# Substitutions in a nanobody against NADH-quinone oxidoreductase subunit I

Target, bacterial NADH-quinone oxidoreductase subunit I: MAKVTINENRCKGCKLCISVCPKKIIIVQDKLNSKGFHPVGISDMEKCIGCAFCAMMCPDCVIEVEK

Starting nanobody, numbered sequentially along its chain: EVQLVESGGGLVQPGRSLTLSCAASGFDDDDNSMGWYRQAPGKQRELVAAIFYSVTVYADSVKGRFTISRDNAKNSIYLQMNSLRPEDTALYYCAAEVYTDYRLHFYWGQGTQVTVSS

Folding the sequences together gives this model.
Amino acid sequence: MAKVTINENRCKGCKLCISVCPKKIIIVQDKLNSKGFHPVGISDMEKCIGCAFCAMMCPDCVIEVEK
Amino acid sequence: EVQLVESGGGLVQPGRSLTLSCAASGFDDDDNSMGWYRQAPGKQRELVAAIFYSVTVYADSVKGRFTISRDNAKNSIYLQMNSLRPEDTALYYCAAEVYTDYRLHFYWGQGTQVTVSS
Repeated sequence: MAKVTINENRCKGCKLCISVCPKKIIIVQDKLNSKGFHPVGISDMEKCIGCAFCAMMCPDCVIEVEK
Repeated sequence: EVQLVESGGGLVQPGRSLTLSCAASGFDDDDNSMGWYRQAPGKQRELVAAIFYSVTVYADSVKGRFTISRDNAKNSIYLQMNSLRPEDTALYYCAAEVYTDYRLHFYWGQGTQVTVSS
């Protein structure tokens, strides 16, 4: 099963990763991180297919994918 | 060792087409993503297209003009670029995510130049 880890404190909430997720499981969270941004998170990890498109898209390199 | 070799770049006029190829070696399973990035002078490298099995994604700026495809028998991906514009001018990189020892490793090719100019 694939696992996606997001470094929430470095995420600026740019939302680019949302546009590339084929399962549409990336969401903007309500909480604020230490820098005042709403970081992204994963709504349903079991649907993840391990493509890592989100990590490929992220300009801040805050997303890791494990399989 | 993983190697990615791009080819097919060149100088073309606006509105024309090119096909880029990327031959991969050093891994032989299908459970990895491959894609194309590009970087124009003075700009950040950007994802152009990616493919995982039959699932594809494209940058908005190339949707409808570019098509990524994959030939697993040749361990290669291709980028068909139609209706080329001067703003597509960039160094195009092949990239792969390869899973070894339960860790995902990211690899890049040397790049192939595409120049679109009249």

None of these binders was made or assayed, and all structures and binding effects are predictions.

## Glycine 35 to asparagine

The binder's Gly35, in CDR1, only grazed target Met56. Its substitution by asparagine read as a probable loss of predicted affinity, so the starting design remained the incumbent, the best design so far. The variant could not be placed reliably on the target, perhaps because this site had little room for a side chain.

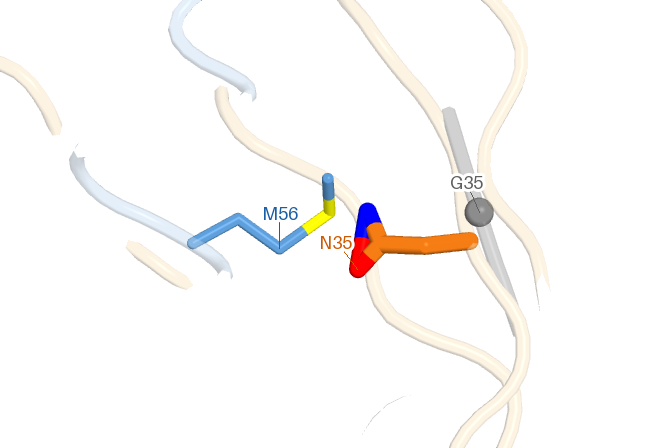
Glycine 35 to asparagine near target Met56, with the old residue in gray, the new in orange and the target's in blue. These views use one predicted model apiece and draw its polar contacts as dashes; a bond that most other predictions lack is treated as absent in the text.

## Phenylalanine 52 to glutamine

In CDR2, Phe52 lay against target Ile49, Gly50, Cys51 and Phe53. The binder bearing glutamine here was predicted to fall far short of the incumbent and was dropped. No dependable binding mode emerged, suggesting that a flexible, polar amide could not replace a ring on this largely nonpolar patch.

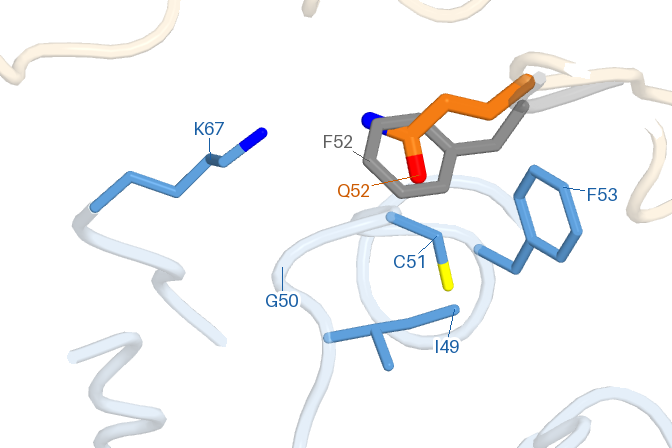
Phenylalanine 52 to glutamine, with target Ile49, Gly50, Cys51, Phe53 and Lys67.

## Alanine 50 to glutamate and threonine 56 to tryptophan

Also in CDR2, Ala50 nestled against target Phe53 and Met56, while the binder's Thr56 skimmed that same phenylalanine. The computed verdict on this pair was a severely impaired binder, and neither substitution was kept. The complex was too uncertain to interpret. Burying a charge at position 50 may have been costly, but the tryptophan could also have been responsible.

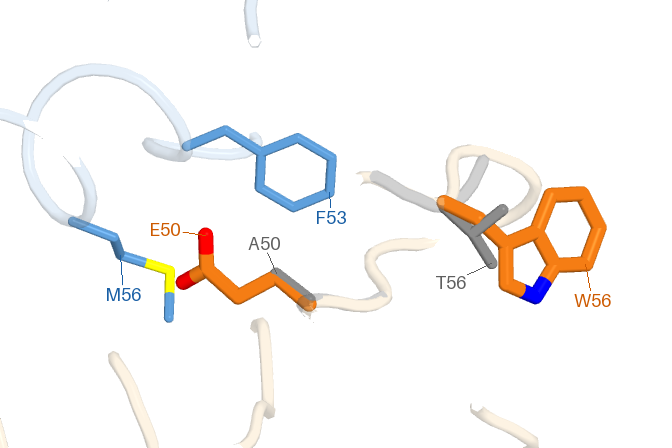
Alanine 50 to glutamate and threonine 56 to tryptophan, overlaid on the earlier pose beside target Phe53 and Met56.

## Aspartate 31 to tyrosine and glycine 35 to asparagine

In CDR1, Asp31 formed a salt bridge and a backbone hydrogen bond with target Lys67, and Gly35 sat at the edge of target Met56. When both substitutions were tried, modelled binding dropped sharply, and the incumbent stood. The variant had no trustworthy placement. Since Asn35 alone had done less harm, replacing Asp31 probably added to the damage, possibly by removing the charge pair.

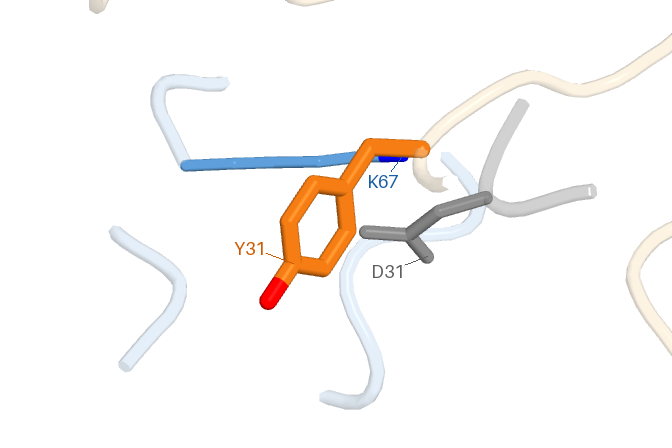
Aspartate 31 to tyrosine, overlaid on the earlier pose beside target Lys67.

## Phenylalanine 52 to tryptophan, valine 57 to phenylalanine and tyrosine 99 to glutamate

The binder's Phe52 covered the patch around target Cys51, and its Val57 met target Val20 and Phe53. In CDR3, Tyr99 leaned on target Lys67 and hydrogen-bonded to its backbone. With all three replaced, the binder was predicted to hold the target about as firmly, leaving the incumbent in place.

Trp52 preserved the old contacts, Phe57 additionally reached target Met57, and binder Val55 met target Phe53. However, Glu99 scarcely reached target Lys67, and binder Asp31 lost its salt bridge. Gains and losses may have cancelled.

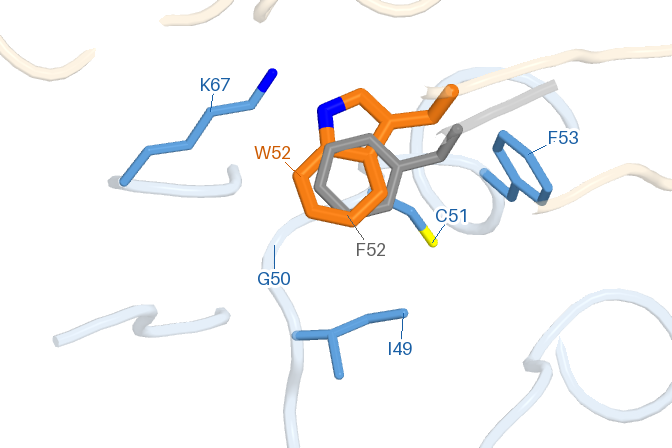
Phenylalanine 52 to tryptophan, with target Ile49, Gly50, Cys51, Phe53 and Lys67.

## Asparagine 32 to glutamine and isoleucine 51 to phenylalanine

Asn32 in CDR1 and Ile51 in CDR2 made only marginal contact, with target Lys67 and Phe53 respectively. The reading was probably no real difference in predicted affinity, and the pair was not adopted.

Gln32 had no stable partner, and Phe51 stayed marginal. Framework residues Tyr37 and Leu47 gained nonpolar contacts, perhaps offsetting the loss of the polar bonds from binder Asp31 and Ser33.

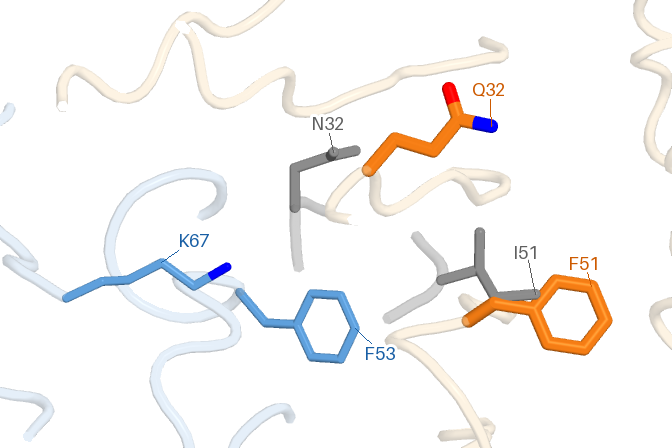
Isoleucine 51 to phenylalanine and asparagine 32 to glutamine, with target Phe53 and Lys67.

## Methionine 34 to leucine

Met34 in CDR1 brushed target Met56. The binder bearing leucine performed like the incumbent in the prediction and did not replace it. Leu34 made no lasting target contact. This position usually faces the nanobody's core, where one nonpolar side chain could plausibly stand in for another.

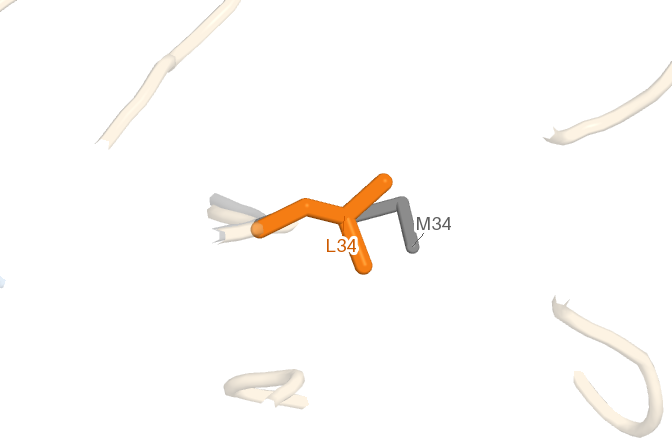
Methionine 34 to leucine, with no target residue close enough to draw.

## Serine 33 to asparagine

Ser33 in CDR1 hydrogen-bonded to the backbone of target Cys51. The predicted verdict on asparagine was an impaired binder, so serine stayed. The variant's position on the target was uncertain. Although asparagine can form hydrogen bonds, it may have been too long for a spacing that suited a hydroxyl.

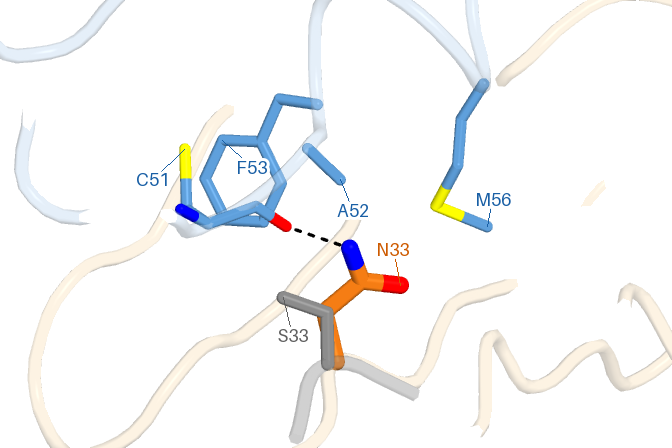
Serine 33 to asparagine, with target Cys51, Ala52, Phe53 and Met56.

## Serine 33 to tryptophan, phenylalanine 52 to leucine and glutamate 97 to tryptophan

The binder's Ser33 and Phe52 both engaged the loop around target Cys51, while Glu97 in CDR3 rested on target Ala52 and Met56. When this combination was tried, computed binding fell steeply, and it was discarded. No convincing complex formed. Two bulky indoles may have crowded the site just as the ring at position 52 was lost, but the effects could not be separated.

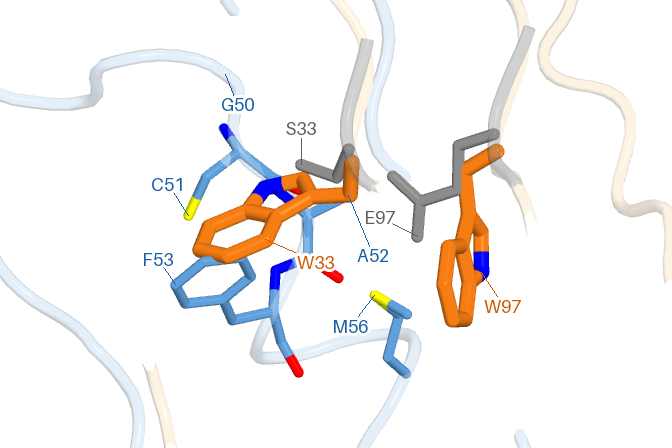
Serine 33 to tryptophan and glutamate 97 to tryptophan, overlaid on the earlier pose beside target Gly50 through Phe53 and Met56.

## Methionine 34 to tryptophan, valine 57 to leucine and tyrosine 99 to phenylalanine

On the binder, Met34 hardly reached target Met56, Val57 touched target Val20 and Phe53, and Tyr99 bonded to the backbone of target Lys67. With these substitutions, the binder was expected to hold the target about as firmly, and the incumbent was retained.

Trp34 remained peripheral, and Leu57 kept valine's partners. Phe99 gave up the hydrogen bond but lay along target Val65, Glu66 and Lys67, which may have compensated.

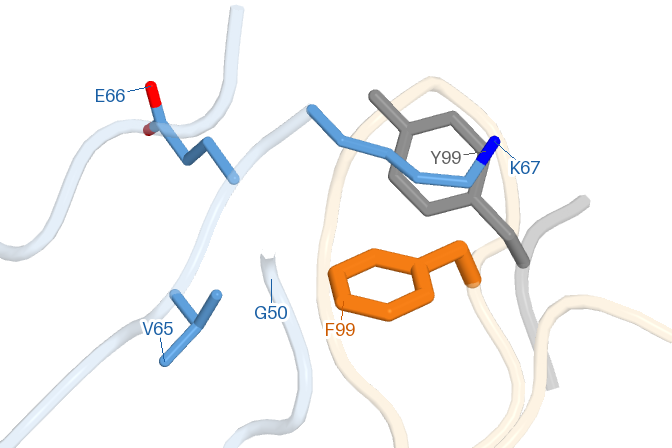
Tyrosine 99 to phenylalanine, with target Gly50, Val65, Glu66 and Lys67.

## Phenylalanine 52 to tryptophan and phenylalanine 106 to proline

The binder's Phe52 lay across the patch around target Cys51, and Phe106 in CDR3 pressed on target Met56. This variant read as probably unchanged in predicted affinity and was set aside.

Trp52 still covered target Ile49, Cys51 and Phe53, while Pro106 had no persistent contact. Either Phe106 contributed little, or the larger ring at position 52 made up for its loss.

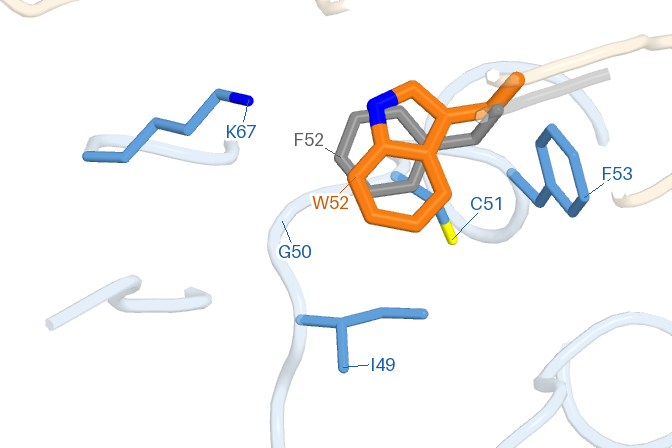
Phenylalanine 52 to tryptophan, beside target Ile49, Gly50, Cys51, Phe53 and Lys67.

## Tyrosine 102 to threonine and leucine 104 to phenylalanine

In CDR3, Tyr102 grazed target Lys67 and Leu104 rested on target Val65. The binder bearing both substitutions was predicted to perform like the incumbent, which stayed. Thr102 only brushed target Glu66, whereas Phe104 spread over target Ala52, Val65 and Lys67. The contacts did not explain why this wider coverage brought no benefit.

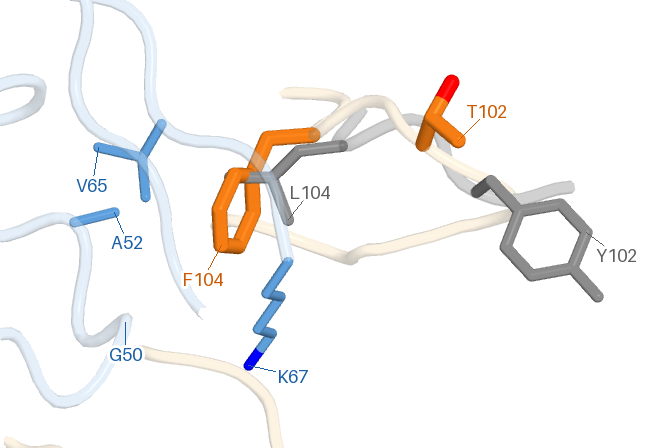
Leucine 104 to phenylalanine and tyrosine 102 to threonine, with target Gly50, Ala52, Val65 and Lys67.

## Serine 33 to tryptophan and phenylalanine 106 to methionine

The binder's Ser33 bonded to the backbone of target Cys51, and its Phe106 touched target Met56. The computed verdict was an impaired binder, and the pair was rejected. No reliable arrangement was found. Tryptophan was the likelier cause, given the earlier sensitivity of position 33, although this variant did not isolate it.

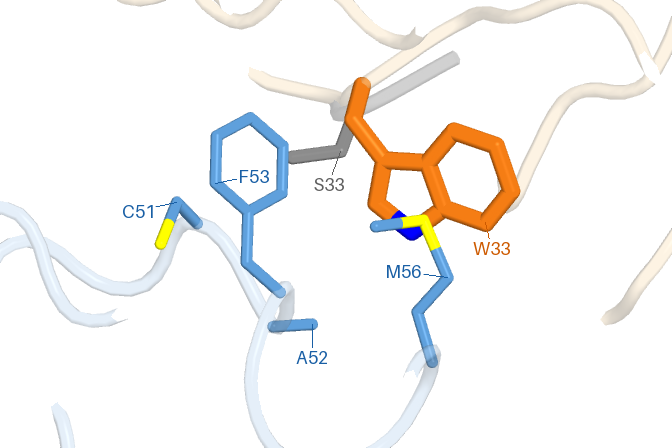
Serine 33 to tryptophan, with target Cys51, Ala52, Phe53 and Met56.

## Phenylalanine 52 to glutamate

The binder's Phe52 contacted target Ile49, Gly50, Cys51 and Phe53. When glutamate was tried there, modelled binding dropped heavily, and phenylalanine was kept. As with glutamine, the binder found no well-defined position. Losing the ring and bringing a charge onto a nonpolar surface were both likely penalties.

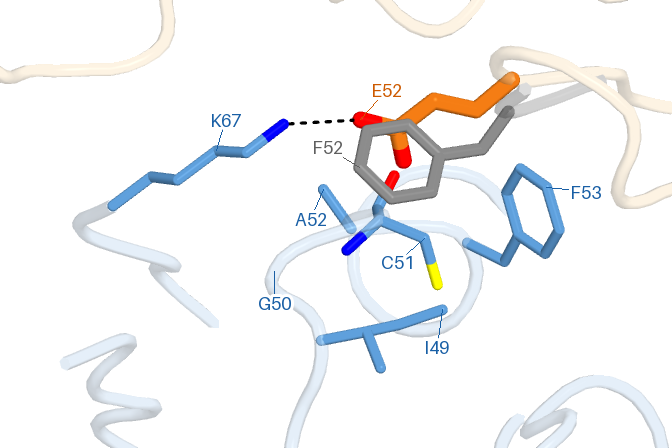
Phenylalanine 52 to glutamate, with target Ile49 through Phe53 and Lys67.

## Phenylalanine 52 to tyrosine and tyrosine 102 to arginine

The binder's Phe52 met its patch through packing alone, and its Tyr102 lay just within reach of target Lys67. With both substitutions, the binder was predicted to hold the target more firmly, and it became the incumbent.

Tyr52 kept a ring against target Ile49, Cys51 and Phe53 while adding hydrogen bonds to the target's Ile49 backbone and Lys67. Arg102 lay against target Lys67 and formed a backbone-to-backbone hydrogen bond with it. Binder Tyr99 also gained a bond to the backbone of target Gly50. Adding polar bonds while preserving the ring probably helped, but neither substitution could be credited alone.

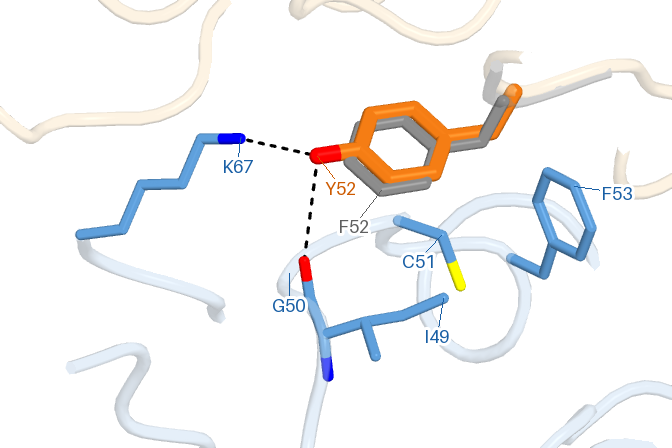
Phenylalanine 52 to tyrosine, with target Ile49, Gly50, Cys51, Phe53 and Lys67.

## Serine 33 to valine

In the new incumbent, Ser33 bonded to the backbone of target Cys51 and also touched target Phe53. Valine read as a probable large loss of predicted affinity and was not carried forward. The complex could not be modelled with confidence. Valine is branched and lacks a hydroxyl, so the result reinforced the inference that this site needed a small hydrogen-bonding residue.

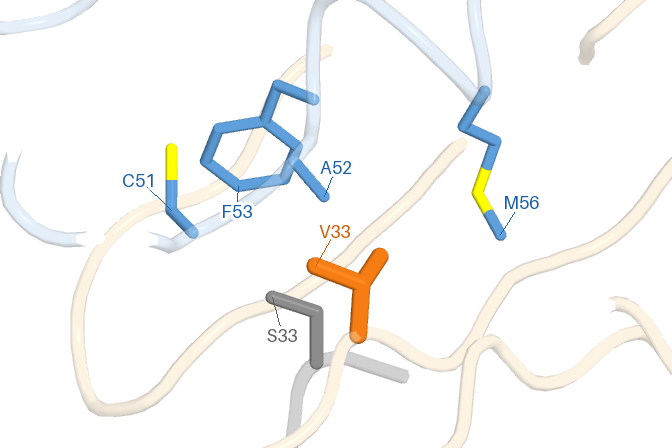
Serine 33 to valine, with target Cys51, Ala52, Phe53 and Met56.

## Glutamate 97 to leucine

Glu97 in CDR3 lay against target Ala52 and Met56. The binder bearing leucine was predicted to outperform the incumbent by a wide margin and took its place.

Leu97 rested on target Met56 alone, and binder Ser33 lost its contact with target Phe53, so added contacts did not explain the gain. More likely, glutamate had paid a price for shedding water beside nonpolar residues, a cost that leucine avoided.

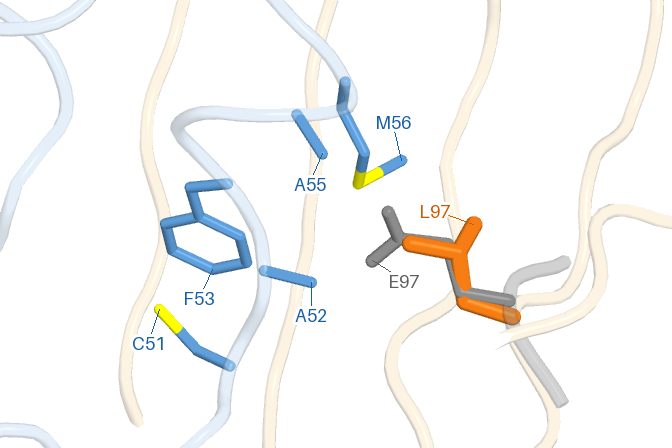
Glutamate 97 to leucine, with target Cys51, Ala52, Phe53, Ala55 and Met56.

## Isoleucine 51 to methionine

Ile51 in CDR2 only skimmed target Phe53. The predicted verdict on methionine was an impaired binder, so isoleucine stayed. Met51 was just as peripheral, and the contacts offered no explanation, particularly as phenylalanine had been tolerated here in an earlier pair.

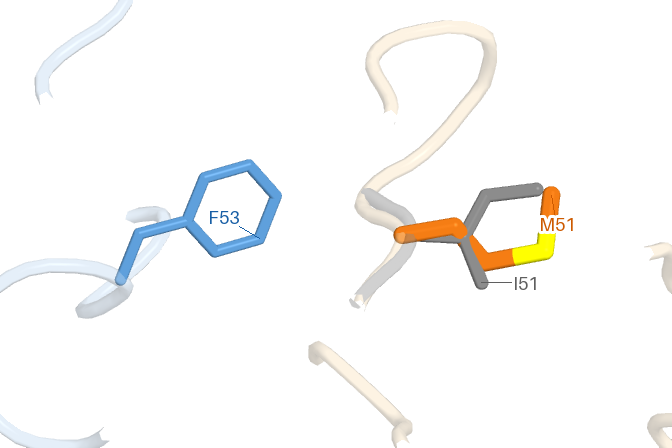
Isoleucine 51 to methionine, with target Phe53.

## Valine 55 to isoleucine, tyrosine 99 to leucine and threonine 100 to glutamate

Val55 in CDR2 touched target Pro22. In CDR3, Tyr99 bonded to the backbone of target Gly50 and lay along target Val65 through Lys67, while Thr100 had no regular partner. When the three substitutions were tried, modelled binding rose, and the variant became the incumbent.

Ile55 spanned target Pro22 and Phe53, Leu99 touched only target Lys67, and Glu100 remained unengaged. Elsewhere in the binder, Arg103 gained a salt bridge to target Glu64, Asp31 a backbone hydrogen bond to target Lys67, and Leu97 a contact with target Ala52, while Arg102 and Leu104 lost some packing. CDR3 may have settled more favorably, but no substitution's share could be singled out.

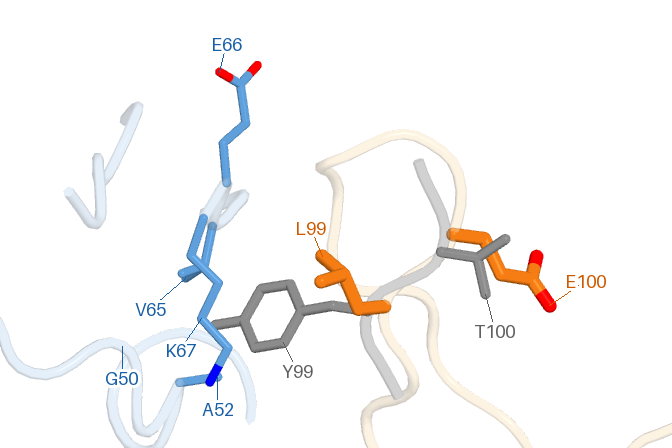
Tyrosine 99 to leucine and threonine 100 to glutamate, with target Gly50, Ala52 and Val65 through Lys67.

## The final design and what the target favored

The best design overall carried Tyr52, Ile55, Leu97, Leu99, Glu100 and Arg102. It was predicted to bind far better than the starting nanobody, through a confidently modelled interface.

Final sequence: EVQLVESGGGLVQPGRSLTLSCAASGFDDDDNSMGWYRQAPGKQRELVAAIYYSITVYADSVKGRFTISRDNAKNSIYLQMNSLRPEDTALYYCAALVLEDRRLHFYWGQGTQVTVSS

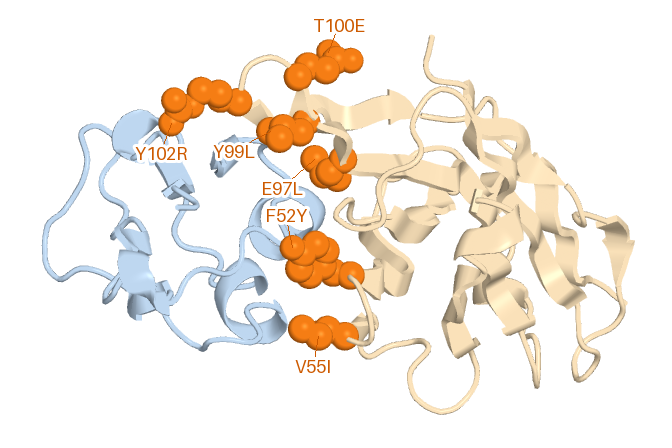
The final complex, with the target in pale blue, the binder in pale orange and the side chains that differ from the start as orange spheres.

The predictions favored nonpolar cover for target Phe53, Met56 and their neighbors, supplied by binder Tyr37, Leu47, Ala50, Ile55, Val57, Leu97 and Phe106. Leucine in place of glutamate at position 97 gave the clearest single gain. Against the target loop around Cys51, they favored a small serine at binder position 33 and an aromatic ring at 52, where tyrosine also offered hydrogen bonds.

At the target's C-terminal end, the favored design paired charges, setting binder Asp31 against target Lys67 and binder Arg103 against target Glu64 and Glu66. Its Arg102 and Leu104 added backbone hydrogen bonds, and positions 99 and 102 accepted varied side chains.

The predictions argued against glutamine or glutamate at binder position 52, larger residues at 33, asparagine at 35 and methionine at 51. Glutamate at 50 and tyrosine at 31 were also suspect, although each was seen only alongside another substitution.